Mutating a nanobody against the kinase BtrW

The target was the serine/threonine-protein kinase BtrW from Planctomycetota, possibly a single domain of it: MMWSEQAPISLRIFSLPAQLPVVRAAVEKTCELLGFDDQTTGQVVLSVDEALTNIIKHAYKSACDRPIEIELSVLETEALPALRISLRDYGCWVDPSLIRSRDLHDIRPGGLGVHIMKNCMDSVDYRQADGGGTLLTMTKNLPVQAREA

The starting nanobody, numbered sequentially along its chain, was: QVQLVESGGGLVQAGDSLTLSCAASGRTSDTQGMGWFRQHPGKEREFVASIMRFFGIRYYADSVKGRFTISRDDVKNMVYLQMNSLKPEDTAVYYCAASLRPRFSSGPDGYNYWGQGTQVTVSS

Folding the sequences together gives this model.
Amino acid sequence: MMWSEQAPISLRIFSLPAQLPVVRAAVEKTCELLGFDDQTTGQVVLSVDEALTNIIKHAYKSACDRPIEIELSVLETEALPALRISLRDYGCWVDPSLIRSRDLHDIRPGGLGVHIMKNCMDSVDYRQADGGGTLLTMTKNLPVQAREA
Amino acid sequence: QVQLVESGGGLVQAGDSLTLSCAASGRTSDTQGMGWFRQHPGKEREFVASIMRFFGIRYYADSVKGRFTISRDDVKNMVYLQMNSLKPEDTAVYYCAASLRPRFSSGPDGYNYWGQGTQVTVSS
Repeated sequence: MMWSEQAPISLRIFSLPAQLPVVRAAVEKTCELLGFDDQTTGQVVLSVDEALTNIIKHAYKSACDRPIEIELSVLETEALPALRISLRDYGCWVDPSLIRSRDLHDIRPGGLGVHIMKNCMDSVDYRQADGGGTLLTMTKNLPVQAREA
Repeated sequence: QVQLVESGGGLVQAGDSLTLSCAASGRTSDTQGMGWFRQHPGKEREFVASIMRFFGIRYYADSVKGRFTISRDDVKNMVYLQMNSLKPEDTAVYYCAASLRPRFSSGPDGYNYWGQGTQVTVSS
């Protein structure tokens, strides 16, 4: 038997900072097995760190007992296959268009962090999740000519 | 402990299509990747395509991308190479290879098991 088509890798953690290194390790290993070089792996891990920090600090207001759901998958498109990383939280969704009309009680979600993610990843998309919360989806194109390091 | 047997080679005209097959037997559950290499006369084996167990990721050499497609049949323990729009430059002995490593390799040293090869000849 050769192998079967791979199902996504799913992680469910709490918003406890002590659990974040486990997510980093899973992402880092996934990048290694997909053939990303060290620099690209670092960019992906940095983006995941920023996204997790944004969820904990802004969606959950530093609560340590809220769920975070992470999914790692590969998208096969006509252009290029890509690593897809999704993060789901159950905090309050704030429509990005409402952020332009700043509410004095609102904290804008990590603007510098979103900038970092957009510089490191090939796509970054936030949308409102069914059942509340936010679904963040990021992609990074796989290496065209992956080589063993 | 894993045996690989290629078939489907032959003589075709430029522009034609051809499908190579690789039958795997033995401890095939231990393999983490399967691929195709080719060897032109007087040259070293060069990478053509592979499919990895990790996410089912497919890799292709630049010279064949868009023309060749690798696929697998886990029930039959078969790996296929569909070769379209064949060119005289594709003339080579094609080898099926299997790797025990979970990480992709484009080099022959990353593969543990090899078939005996099947000749593909593309005439102009």

Every structure and every effect on binding described here was predicted by computer, and none was measured.

Mutant 1 combined M34Y in CDR1 with F54Q and Y59I in CDR2. Met34 had rested on the target's Trp3, Phe54 on its Ile9, Thr30, Leu33 and Leu34, and Tyr59 had just grazed Leu34. The predicted effect was strongly negative, and no reliable binding pose emerged. Putting polar glutamine against a greasy patch was a plausible cause, though any of the three mutations could have contributed.

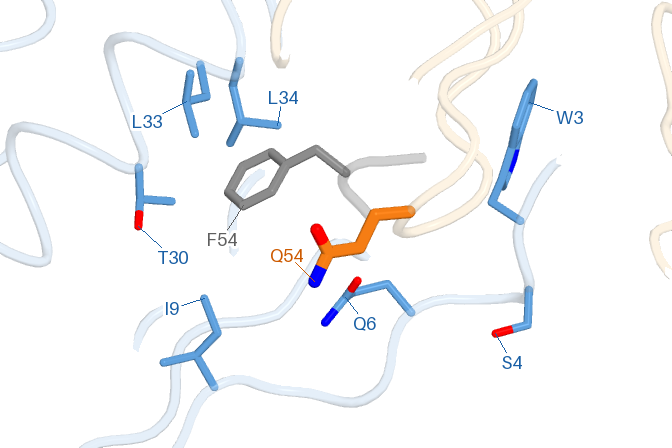
F54Q overlaid on the earlier pose near Ile9, Thr30, Leu33 and Leu34, with the old side chain gray, the new one orange and target residues blue. In every panel, a dashed line is a polar contact in that particular model; a bond that most other predictions lack is treated as absent in the text.

Mutant 2 carried T28F, M52L and F55L. Thr28 had no lasting contact, Met52 brushed the target's Trp3, and Phe55 lay against its Gln6, Ile9, Leu72, Ser73 and Val74. Together they had a strongly negative predicted effect, leaving the complex uncertain. Leucine may have been too small to replace the broad ring of Phe55.

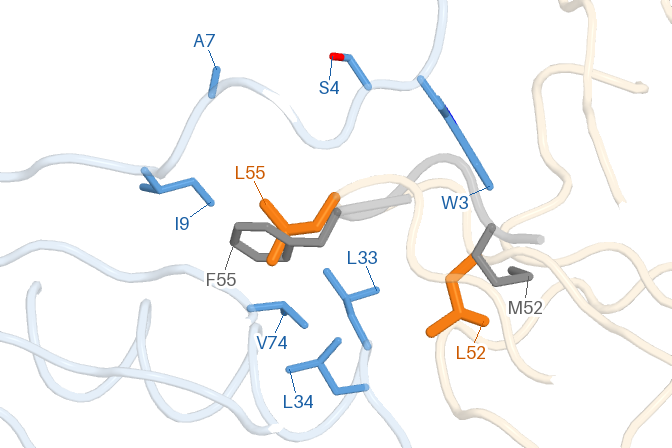
F55L and M52L near the target's Trp3, Ile9, Leu34 and Val74.

Mutant 3 made a single CDR3 mutation, P102H, where proline had leaned on the target's Leu33. The predicted effect was negative, and the nanobody could not be placed reliably. Proline restrains a backbone, so this version of the loop may have depended on its stiffness.

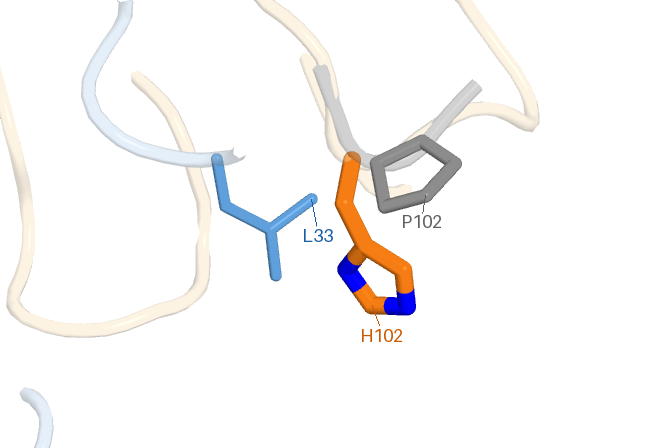
P102H overlaid on the earlier pose beside the target's Leu33.

Mutant 4 changed CDR3 with F104L, S106T and G107L. Phe104 had only skimmed the target's Leu33, Ser106 its Ala146, and Gly107 had no steady partner. The predicted effect was positive, and this became the working design. In a shifted pose, Leu104 met the target's Pro81, Leu142 and Val144, while Leu107 lay along Gln145, Ala146 and Arg147. Both Leu104 and Thr106 formed backbone-to-backbone hydrogen bonds with Gln145. In CDR2, Met52 reached the target's Leu34, Tyr59 reached Leu80, and the Arg58 backbone bonded to Glu76. The gain probably came from gripping the target's C-terminal loop, but no single mutation could be credited.

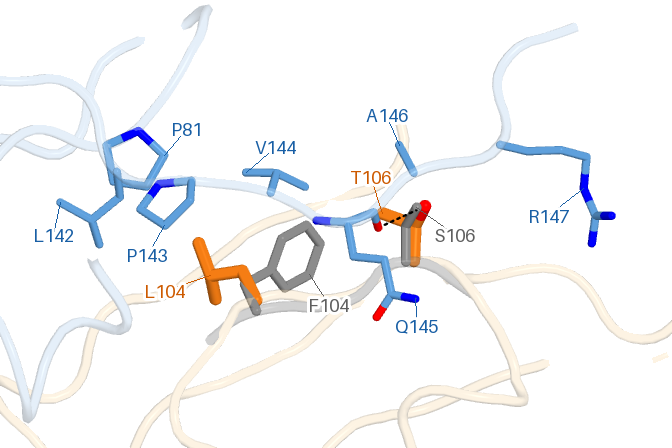
F104L and S106T near the target's Pro81 and Leu142 to Arg147, with the old binder overlaid on the new pose.

Mutant 5 brought together T31V, F54L and the reversion L104F. Thr31 had no regular contact, Phe54 covered the target's Ile9, Thr30, Leu33 and Leu34, and Leu104 held Pro81, Leu142, Val144 and the Gln145 backbone. The predicted effect proved strongly negative, with no dependable pose. Although positions 54 and 104 stayed hydrophobic, their new shapes may have fitted less well.

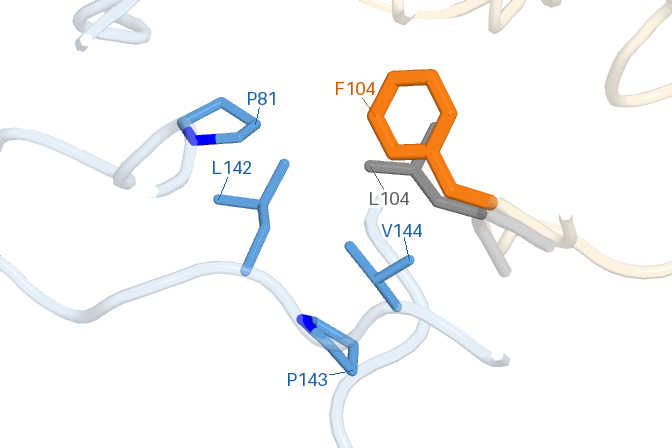
L104F near the target's Pro81, Leu142, Pro143 and Val144.

Mutant 6 tested L107W, replacing the leucine that ran along the target's Gln145, Ala146 and Arg147. Its predicted effect was negative. Tryptophan touched the same residues, but the binder's Ser105 stopped packing against Gln145 and moved its hydrogen bond to that residue's backbone. The larger ring apparently disturbed a neighbor without finding new partners.

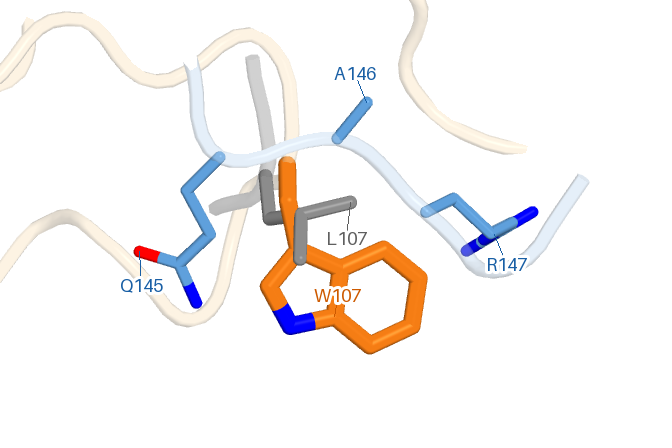
L107W beside the target's Gln145, Ala146 and Arg147.

Mutant 7 introduced R53W in CDR2. Arg53 had touched the target's Trp3 at the start but had no steady contact in the working design. A strongly negative effect was predicted, and the pose became unreliable. Contacts did not explain this; perhaps tryptophan altered the loop that presented Phe54 and Phe55.

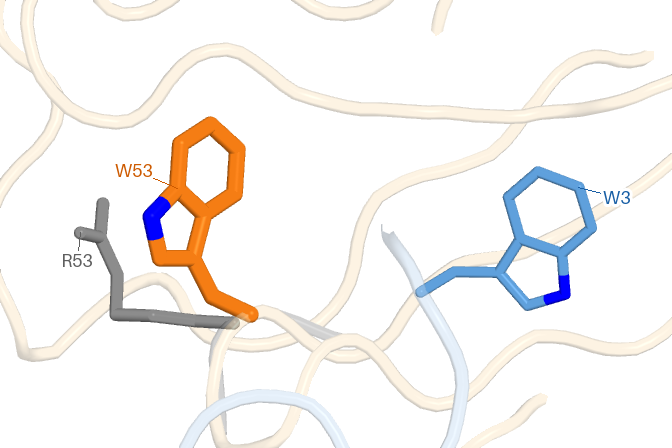
R53W near the target's Trp3.

Mutant 8 made the CDR2 mutation I57W, where isoleucine sat among the target's Val74, Pro81 and Leu142. The predicted effect was strongly negative, and no convincing complex formed. That hydrophobic site probably had too little room for an indole ring.

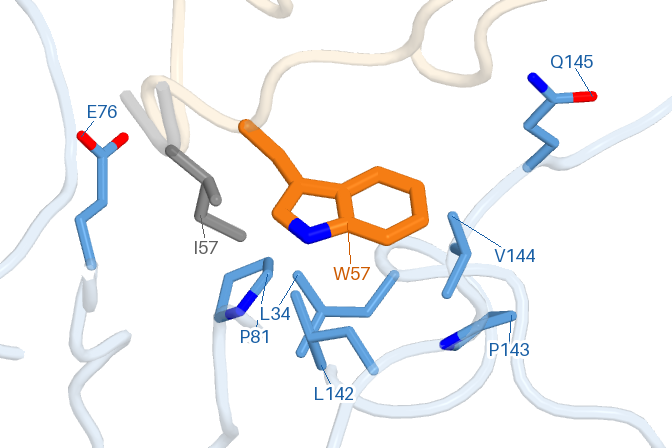
I57W near the target's Glu76, Pro81 and Leu142.

Mutant 9 combined F54Y, R58L and R103Y. Phe54 occupied the patch around the target's Leu33 and Leu34, Arg58 held Glu76 through a salt bridge and a backbone hydrogen bond, and Arg103 rested on Gln145. For this set the predicted effect was strongly negative, with the pose unresolved. Leucine could not form the salt bridge, and tyrosine at 54 brought a hydroxyl toward nonpolar surface; either might have been costly.

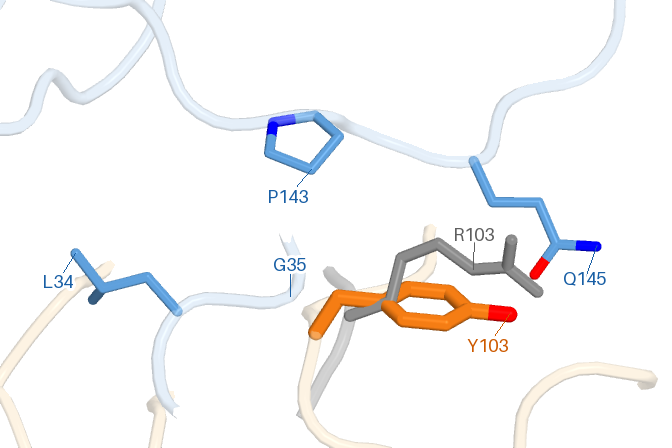
R103Y overlaid on the earlier pose near the target's Leu34, Pro143 and Gln145.

Mutant 10 paired P102H with D109E in CDR3. Pro102 still lay on the target's Leu33, and Asp109 had no consistent partner. The predicted effect was positive, so both mutations entered the working design. His102 kept the Leu33 contact and Glu109 just reached the target's Arg147. The binder's Arg103 picked up Pro143, while Met52 let go of Leu34. Histidine had fared differently in mutant 3, so either the remodelled loop now accommodated it or the longer acid, approaching a positive charge, outweighed its cost.

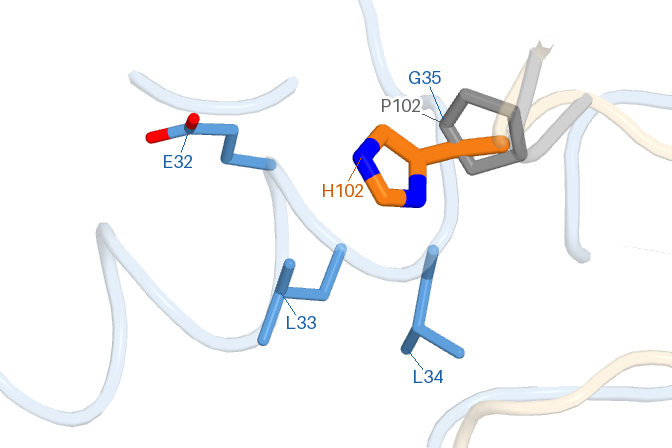
P102H beside the target's Glu32, Leu33, Leu34 and Gly35.

Mutant 11 carried S105D and T106M. Ser105 had packed against and hydrogen-bonded to the target's Gln145, and Thr106 had bonded to its backbone. The pair's predicted effect was strongly negative, and no trustworthy pose remained. Both mutations removed small hydroxyl side chains, which probably suited this close approach better than a charge or a long nonpolar chain.

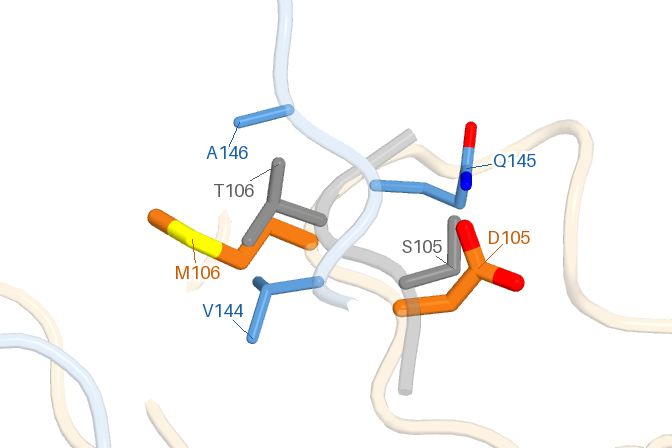
T106M and S105D near the target's Val144, Gln145 and Ala146.

Mutant 12 joined I57H to R103F. Ile57 had nestled against the target's Val74, Pro81 and Leu142, and Arg103 against Pro143 and Gln145. Again the predicted effect was strongly negative, without a settled pose. A polar ring may have suited the site at 57 poorly, although the loss of Arg103 could not be excluded.

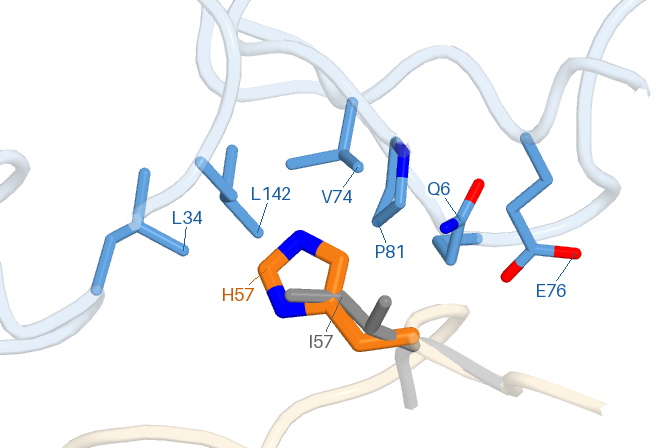
I57H overlaid on the earlier pose near the target's Val74, Pro81 and Leu142.

Mutant 13 tried Y59I alone, where tyrosine now spanned the target's Leu80 and Pro81. The predicted effect was negative. Isoleucine retained only Pro81, and a new contact between the binder's Phe55 and the target's Ala7 did not make up the difference. The shorter side chain seemed to cover less of this loop.

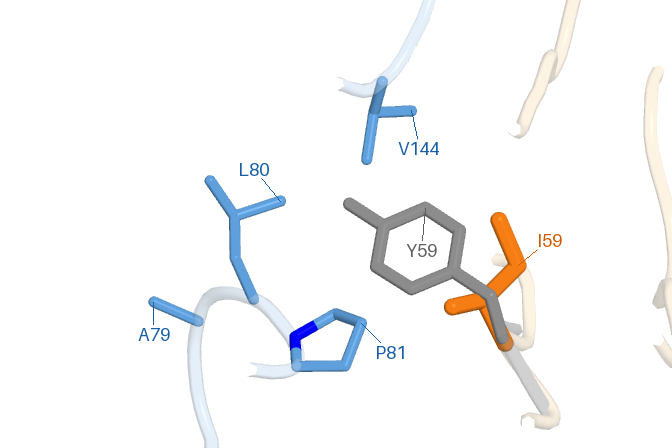
Y59I beside the target's Ala79, Leu80, Pro81 and Val144.

Mutant 14 combined F55L, I57F and T106D. Phe55 had lain on the target's Ile9, Leu72, Ser73 and Val74, Ile57 on Val74, Pro81 and Leu142, and Thr106 had bonded to the Gln145 backbone. The effect was predicted to be strongly negative, and the binding mode was left uncertain. Lost coverage at 55, crowding at 57 and a charge at 106 were all possible causes.

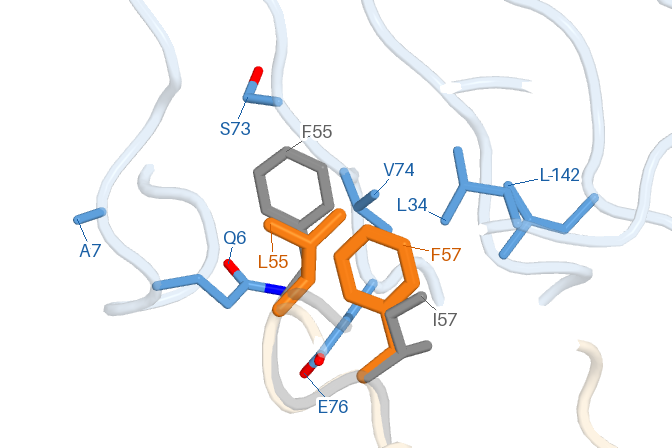
F55L and I57F overlaid on the earlier pose near the target's Ser73, Val74 and Leu142.

Mutant 15 made the mutation I57V, again at the site formed by the target's Val74, Pro81 and Leu142. This time the predicted effect was positive, and valine joined the working design. It kept the same partners, while the binder's Met52 regained the target's Leu34. Shedding one carbon may have let CDR2 settle closer, consistent with the poor showing of every ring tried here.

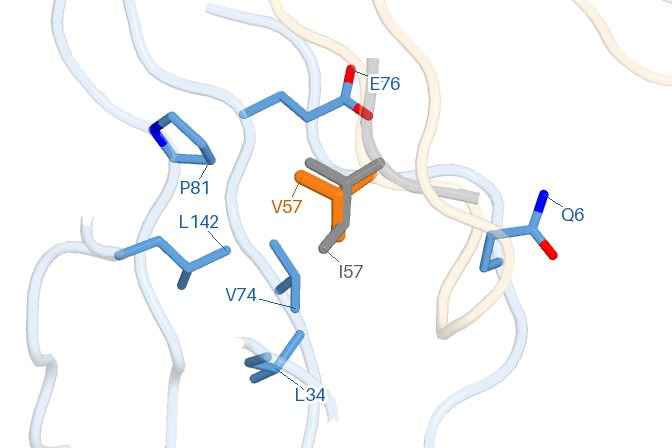
I57V near the target's Leu34, Val74, Pro81 and Leu142.

Mutant 16 carried F54V, R58T and H102P. Phe54 had covered the target's Ile9, Thr30, Leu33 and Leu34, Arg58 had paired with Glu76, and His102 had touched Leu33. The predicted effect was strongly negative. Val54 reached only Leu33, and Thr58 hydrogen-bonded to Glu76 without a salt bridge. Pro102 kept Leu33 and added a backbone bond to the target's Gly35. The binder's Phe55 gained Thr30 and Leu34, and its framework Tyr80 touched Met2. These additions apparently could not replace the lost ring and charge.

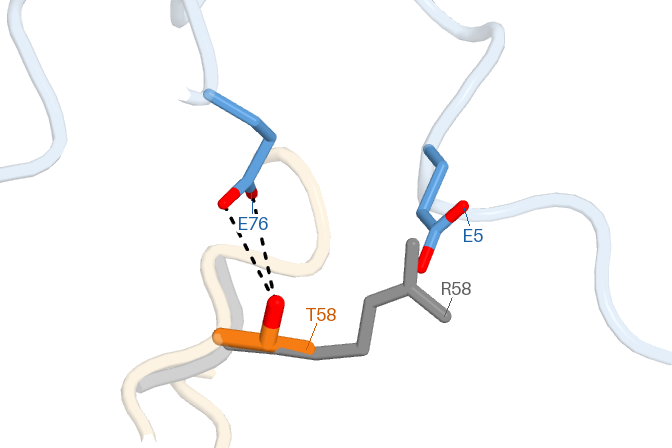
R58T near the target's Glu5 and Glu76.

Mutant 17 combined G33I in CDR1 with Y59I. Gly33 had no steady contact, whereas Tyr59 by now touched the target's Leu80, Pro81 and Val144. The predicted effect was neutral, and the working design was kept. Ile33 found no partner and Ile59 again held only Pro81. The contacts did not explain why this cost less than in mutant 13; Ile33 or Val57 may have compensated.

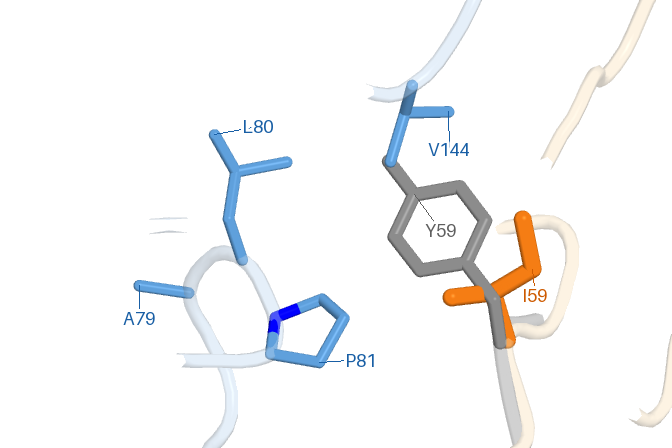
Y59I near the target's Leu80, Pro81 and Val144.

Mutant 18 brought together F54E, T106D and E109D. Phe54 sat on the patch around the target's Leu33 and Leu34, Thr106 bonded to the Gln145 backbone, and Glu109 now formed a salt bridge with Arg147. The predicted effect was strongly negative, with no credible pose. Burying a carboxylate among leucines was probably unfavorable, and the shorter Asp109 may also have fallen short of Arg147.

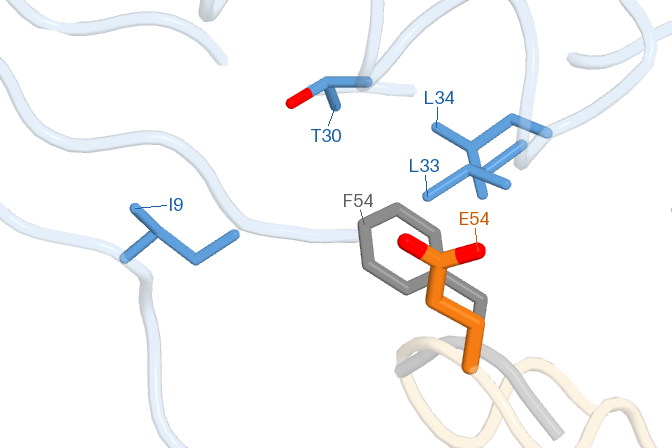
F54E overlaid on the earlier pose near the target's Ile9, Thr30, Leu33 and Leu34.

The best design was mutant 15, which carried I57V, P102H, F104L, S106T, G107L and D109E. Its predicted effect relative to the start was strongly positive, and its interface was modelled with confidence. Its sequence was: QVQLVESGGGLVQAGDSLTLSCAASGRTSDTQGMGWFRQHPGKEREFVASIMRFFGVRYYADSVKGRFTISRDDVKNMVYLQMNSLKPEDTAVYYCAASLRHRLSTLPEGYNYWGQGTQVTVSS

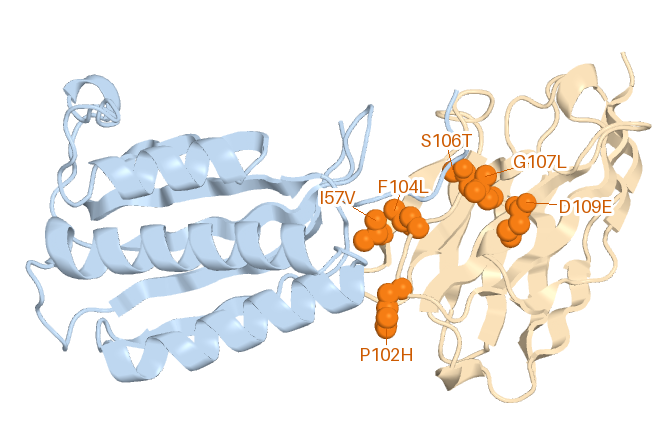
The final complex, with the target pale blue, the binder pale orange and the mutated side chains as orange spheres.

Overall, the predictions favored a hydrophobic CDR2. Phe54 covered the target's Ile9 and the helical Thr30, Leu33 and Leu34, while Phe55 lay against Pro8, Ile9 and the strand from Leu72 to Val74. Every mutant replacing either ring fared badly, though always alongside other mutations. Position 57 did best with a small branched side chain against Val74, Pro81 and Leu142. Arg58 supplied a positive charge for Glu76, and tyrosine at 59 covered Leu80 and Pro81 more fully than isoleucine, though it was not always needed.

In CDR3, the predictions favored following the target's C-terminal loop: leucines at 104 and 107 for packing, small hydroxyl residues at 105 and 106 beside Gln145, backbone hydrogen bonds to that glutamine, and a glutamate at 109 within reach of Arg147. The clearest thing to avoid was tryptophan at 53, 57 or 107. Evidence from combined mutations also argued against polar or smaller residues at 54, acids at 105 or 106, and giving up the salt bridge at 58.